The target is a protein from a Euryarchaeota archaeon that contains a peptidase S24/S26A/S26B/S26C domain. The site in question is built mostly from strands, with a stretch of helix and a few loop residues, and it mixes hydrophobic side chains with positively charged ones.

Target sequence: MFHKKLIKLISGKYRLILIRGESMLPTLRNGQITWVDYSKDALKNLKIGDVVLFKNPFGKNLIVKRIFKFDENKGFWMKGDNKNILESTDSEVFGYVKFELLKGKICIRK

The binder is a 123-residue nanobody, starting as: QVQLQESGGGLVQAGGSLRLSCTASGRTSGIAVMGWFRQAPGKEREFVATVRWSSGSTDYADSVKGRFTISRDNAKNTVYLQMNSLKPEDTAVYYCAAFVEPPGYSDVTEDYWGQGTQVTVSS

Residues are numbered sequentially along each chain, not by an antibody scheme. All structures and binding outcomes here are computed predictions, not measurements. Each variant is made from, and compared with, the best design so far, called the working design.

## Phe99 to Asn

Phe99, in the binder's CDR3 loop, rests against the target's Leu18. Changing it to Asn is predicted to weaken binding. The variant has no reliable pose to inspect, but a small polar amide is probably a poor partner for leucine.

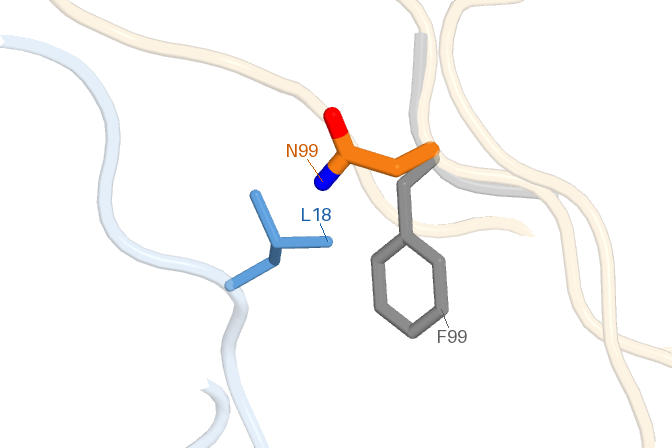
Phe99 to Asn near target Leu18, laid onto the earlier pose, with the old side chain gray, the new one orange and target residues blue. In every panel, a dashed line is a polar contact in that particular model; only those that persist from model to model count as bonds in the text.

## Asp107 to Phe

Asp107, also in CDR3, forms backbone-to-backbone hydrogen bonds with the target's Arg20 and Leu62. It also packs against target Ile63 and Val64, hydrogen-bonds to the Val64 backbone and makes a salt bridge with Lys65. Putting Phe here lowers the binder's predicted affinity. No dependable pose emerges, though a bulky, uncharged ring cannot supply the carboxylate's polar interactions.

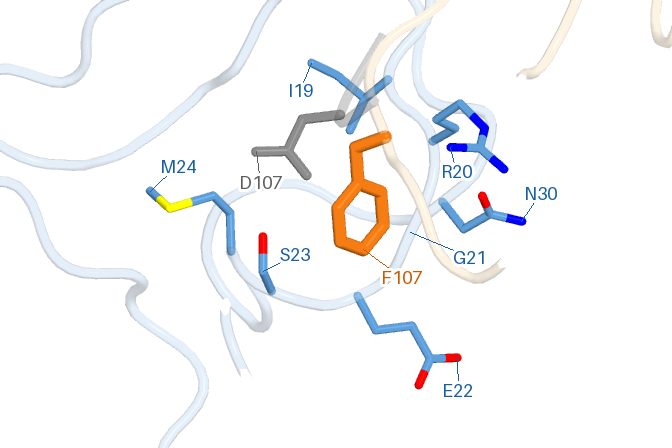
Asp107 to Phe, laid onto the earlier pose, with target residues including Arg20, Gly21 and Ser23.

## Tyr105 to Met

CDR3's Tyr105 lies against the target's Thr89, and its backbone hydrogen-bonds to target Asn61. Once it becomes Met, the modelled interaction is undermined. The binder's placement is uncertain, but a flexible chain may support the loop less well than a rigid ring.

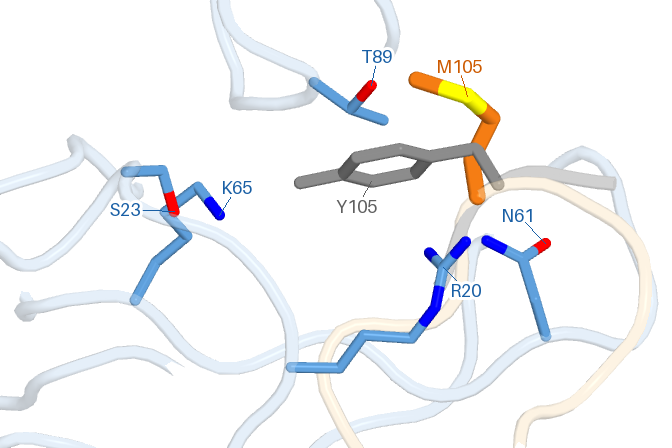
Tyr105 to Met, with target residues including Arg20, Asn61 and Thr89.

## Asp107 to Glu

This mutation lengthens the binder side chain that reaches the target's Lys65 and Val64, keeping its charge. Set against the working design, the Glu variant is a weaker predicted binder. Its pose is unresolved, yet the result suggests that the carboxylate's reach matters as well as its charge.

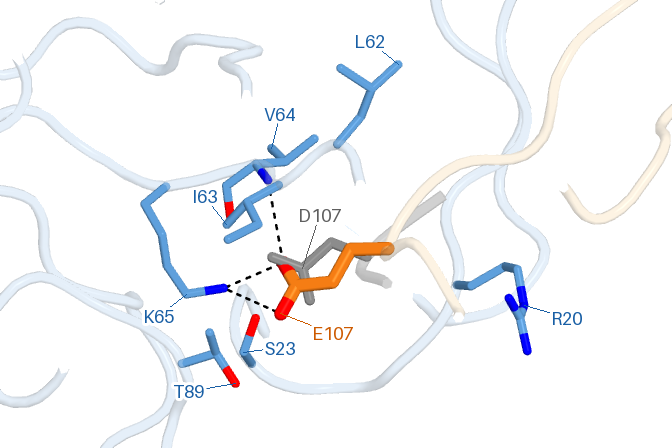
Asp107 to Glu, with target Arg20 and Leu62 through Lys65 among the residues drawn.

## Asp107 to His

An imidazole ring replaces the binder's salt-bridge partner for target Lys65. Compared with the working design, His produces looser predicted binding. There is no trustworthy pose, but a larger, mostly neutral side chain is unlikely to pair well with lysine.

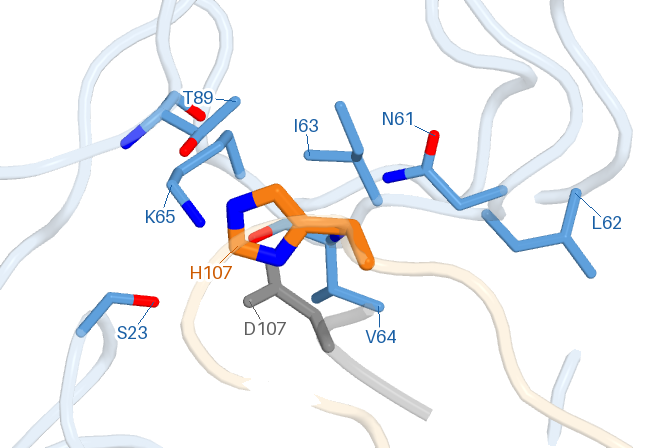
Asp107 to His, laid onto the earlier pose, near target Asn61 through Lys65.

## Arg52 to Ser

Arg52, in the binder's CDR2, only grazes the target's Asn30 and Gly31. The computed verdict on Ser is a probable impairment. The variant settles into no clear pose, and such faint original contacts do not explain the loss.

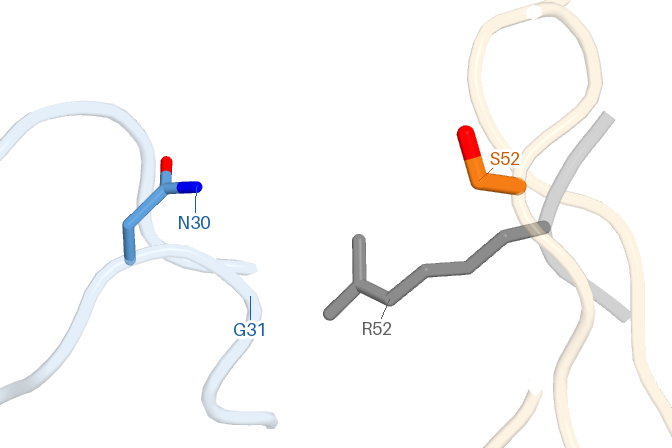
Arg52 to Ser beside target Asn30 and Gly31.

## Asp107 to Ala

Ala strips the binder's Asp107 of the carboxylate that engages target Lys65 and the Val64 backbone. Its predicted effect is to weaken binding. The pose is again uncertain, but since Ala is small, crowding alone seems unlikely to explain this position's sensitivity.

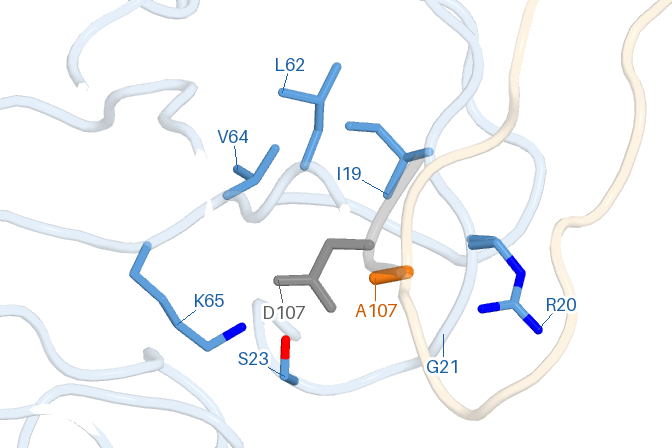
Asp107 to Ala, laid onto the earlier pose, with target residues including Arg20, Val64 and Lys65.

## Phe99 to Leu

The binder's ring against target Leu18 gives way to a smaller, branched hydrocarbon. This mutation raises predicted affinity greatly, and the variant becomes the working design.

Leu99 nestles against the target's Leu16, Leu18 and Ile33, and the pose shifts. Binder Phe37 gains contact with target Trp35, binder Val108 meets target Ile17, and binder Arg52 hydrogen-bonds to the backbone of target Gly31. The bond from binder Tyr105 to target Asn61 is lost. Leucine probably fits this patch better than a flat ring does, while keeping the hydrophobic character that Asn lacks.

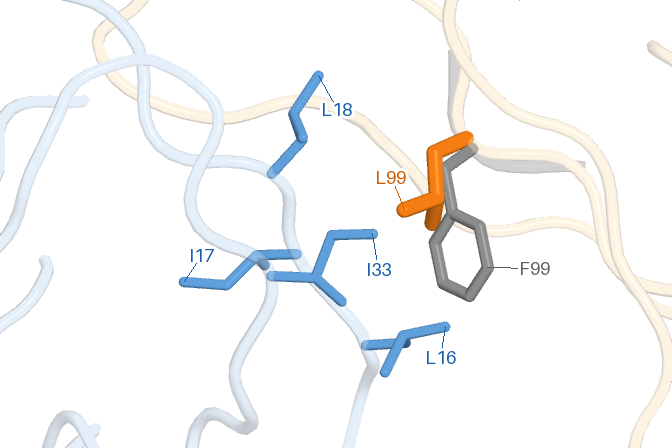
Phe99 to Leu, with the old binder laid onto the new pose, among target Leu16, Ile17, Leu18 and Ile33.

## Arg52 to Thr

The binder's Arg52 now has its hydrogen bond to the backbone of target Gly31. Once Thr takes its place, the predicted interaction is severely undermined. Thr52 makes no lasting contact, presumably because it is too short, and a new contact between binder Glu44 and target Lys5 does not compensate.

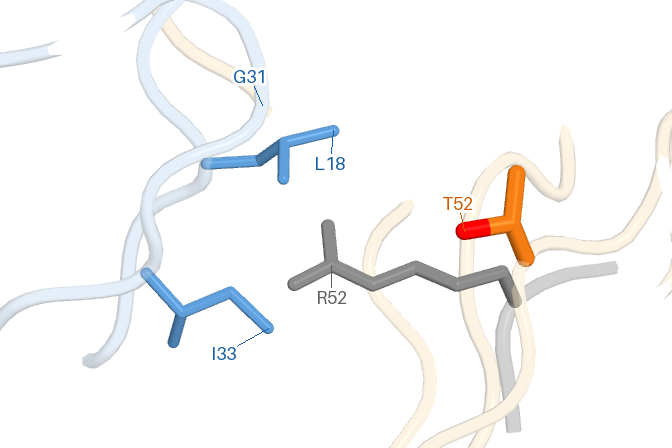
Arg52 to Thr, with target Leu18, Gly31 and Ile33.

## Ser106 to Arg

CDR3's Ser106 hydrogen-bonds to the backbone of target Leu62. The Arg variant is predicted to be a far weaker binder than the working design. It cannot be placed with confidence, though a long, positive side chain may be hard to fit where a small hydroxyl approaches the target's backbone.

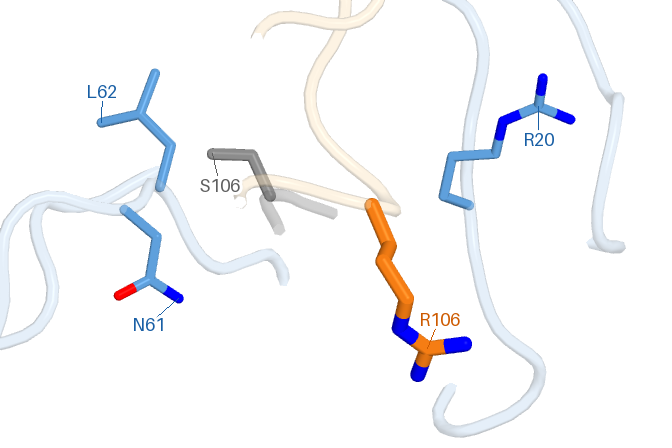
Ser106 to Arg, laid onto the earlier pose, with target Arg20, Asn61 and Leu62.

## Glu101 to Asp

Glu101 in CDR3 forms a salt bridge with the target's Arg20. Shortening it to Asp produces tighter predicted binding, so this mutation joins Leu99 in the working design. Asp101 makes the same salt bridge, and the contacts therefore do not explain the gain. Possibly the shorter side chain gives up less freedom on binding.

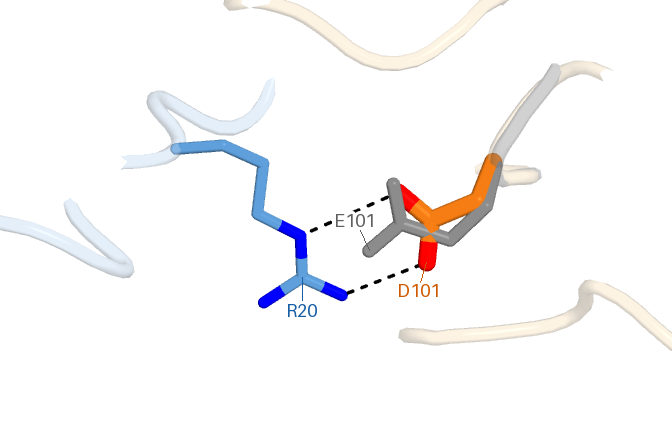
Glu101 to Asp beside target Arg20.

## Asp101 to Tyr

Here an aromatic ring replaces the binder's acid opposite target Arg20. The prediction is a likely setback for binding.

Tyr101 leans on Arg20, but the salt bridge is gone. Binder Phe47, Arg52 and Tyr105 pick up contacts with target Phe2, Ile33 and Asn61, respectively. Meanwhile binder Phe37 leaves target Trp35, and Tyr105 loses a hydrogen bond that it makes to the Arg20 backbone in the working design. Charge pairing appears to be worth more here than added packing.

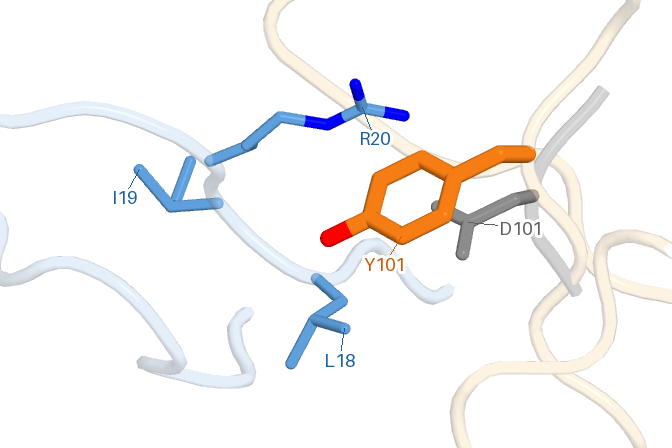
Asp101 to Tyr, with target Leu18, Ile19 and Arg20.

## Ser106 to Arg, with Asp101 in place

The binder's Ser106, still bonded to the backbone of target Leu62, is changed to Arg in the updated working design. The mutation weakens predicted binding sharply.

Arg106 finds no stable partner. Binder Tyr105 gains contact with target Lys60 but drops its bond to Arg20, and binder Asp107 loses its backbone pairing with target Arg20 and Leu62. The bulky replacement seems to dislodge its neighbours in the loop.

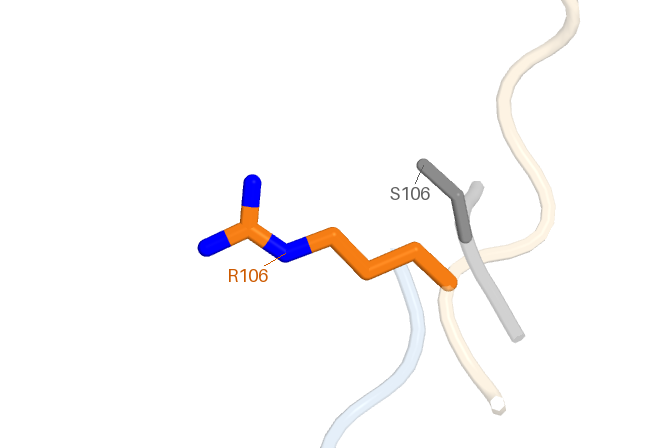
Ser106 to Arg, with the old binder laid onto the new pose and no target residue near enough to draw.

## Gly30 to Ser

Gly30, in the binder's CDR1, has no consistent contact with the target. Switching to Ser leaves predicted affinity about the same, and the working design keeps Gly. Ser30 also stays out of steady contact, which probably explains why it matters so little.

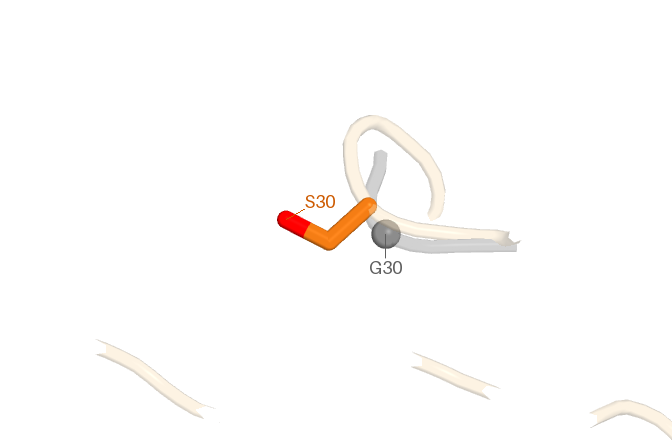
Gly30 to Ser, with no target residue close enough to show.

## Arg52 to Thr, with Asp101 in place

The binder's Arg52 still reaches the backbone of target Gly31. With Thr substituted, the modelled interaction is weakened, though less drastically than before. Thr52 again has no steady partner. Together with the Ser result, this suggests that arginine's length is useful here.

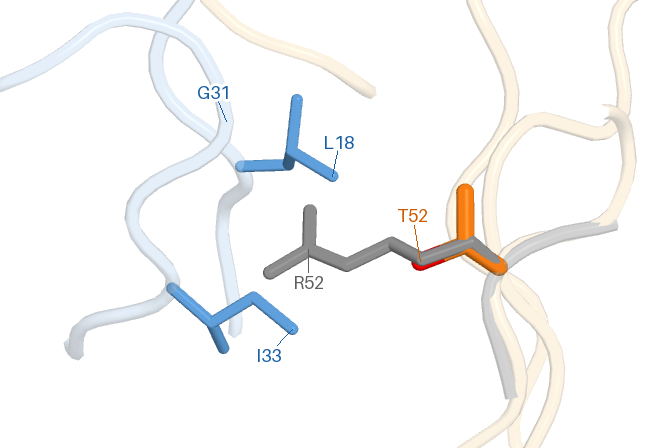
Arg52 to Thr near target Leu18, Gly31 and Ile33.

## Asp107 to Trp

In the working design, Asp107 retains its network with target Arg20 and Leu62 through Lys65. By comparison, the Trp variant is a much weaker predicted binder.

The pose shifts, and Trp107 lies against target Asn61 instead. Binder Tyr105 and Ser106 lose their hydrogen bonds to the target's backbone, and binder Val108 parts from target Leu53. The indole is probably too large for the space that Asp occupies.

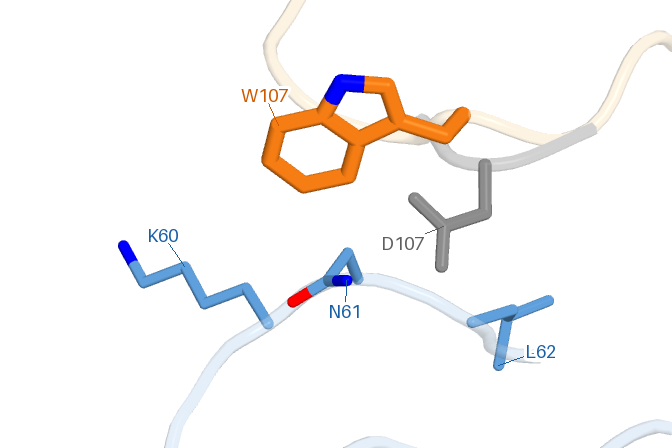
Asp107 to Trp, with the old binder laid onto the new pose, beside target Lys60, Asn61 and Leu62.

## Asp107 to Val

Val is a nonpolar residue close in size to the binder's Asp107, the partner of target Val64 and Lys65. It produces far looser computed binding than the working design.

Val107 keeps the backbone bond to target Arg20 and the packing against Ile63, but the rest of the network disappears, as do the hydrogen bonds from binder Tyr105 and Ser106. A similar size is apparently not enough without the carboxylate.

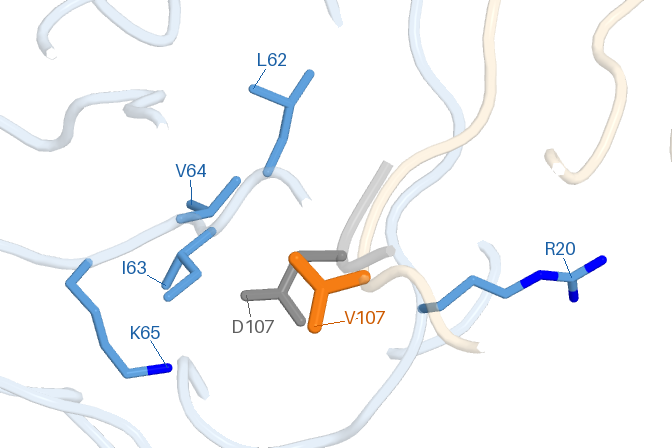
Asp107 to Val, with target Arg20 and Leu62 through Lys65.

## Asp107 to Arg

This mutation reverses the binder's charge opposite target Lys65. The expected result is a major impairment.

Arg107 merely brushes target Arg20. Binder Tyr105 loses its bond to that residue, and binder Thr109 loses its backbone pairing with target Leu18. Extra length and repulsion from the target's basic residues probably both contribute.

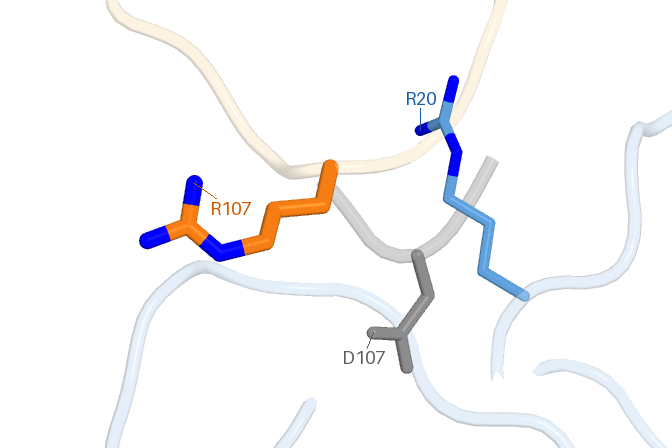
Asp107 to Arg, with the old binder laid onto the new pose, near target Arg20.

## Asp107 to Ser

Ser puts a small hydroxyl in place of the binder carboxylate that meets target Val64 and Lys65. The effect is to weaken predicted binding greatly.

Ser107 hydrogen-bonds to the backbone of target Leu62, but the salt bridge is gone. Binder Tyr105, Ser106 and Thr109 also lose their bonds to target Arg20, Leu62 and Leu18, respectively. Asp107 thus appears to hold the surrounding loop in place in a way that a neutral polar group cannot.

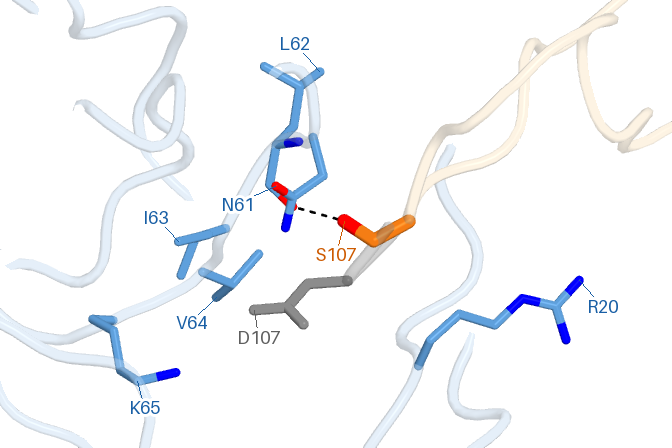
Asp107 to Ser, with target Arg20 and Asn61 through Lys65.

## What this target wants

The best design overall carries Phe99 to Leu and Glu101 to Asp. It is predicted to bind far better than the starting nanobody, with a confidently modelled interface.

Final sequence: QVQLQESGGGLVQAGGSLRLSCTASGRTSGIAVMGWFRQAPGKEREFVATVRWSSGSTDYADSVKGRFTISRDNAKNTVYLQMNSLKPEDTAVYYCAALVDPPGYSDVTEDYWGQGTQVTVSS

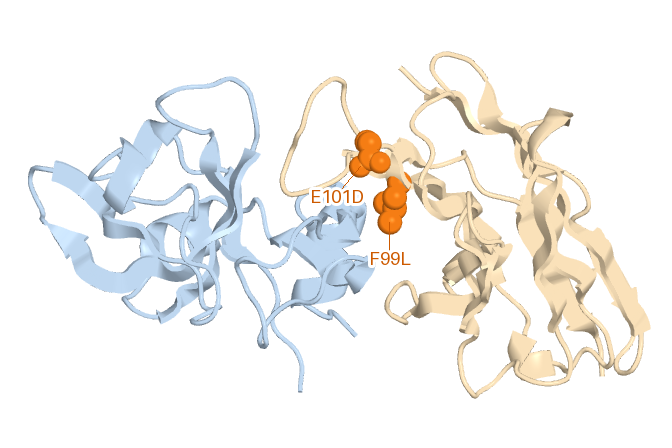
The final complex, with the target pale blue, the binder pale orange and the changed side chains, Leu99 and Asp101, as orange spheres.

The predictions favor a CDR3 that hydrogen-bonds to the target's backbone at Leu18, Arg20, Leu62 and Val64. Binder Asp107 is central, apparently because it combines short reach with negative charge, and Tyr105, Ser106 and Thr109 support it. Acidic side chains meet the target's positive charges: Asp107 pairs with Lys65, Asp101 with Arg20, and the untested Asp111 with Arg15.

For the hydrophobic patch of target Leu16, Leu18 and Ile33, the predictions favor a medium-sized aliphatic residue, Leu, at binder position 99. The binder's Val33, Phe37, Val108 and Trp113 add nonpolar packing, though none is varied here, and its long Arg52 reaches the backbone of target Gly31.

The binder changes that the predictions argue against are a polar residue or a return to Phe at 99, a short side chain at 52, loss of the charge at 101, Met at 105 and a bulky positive residue at 106. Most consistently, they favor leaving Asp107 alone, since even Glu falls short.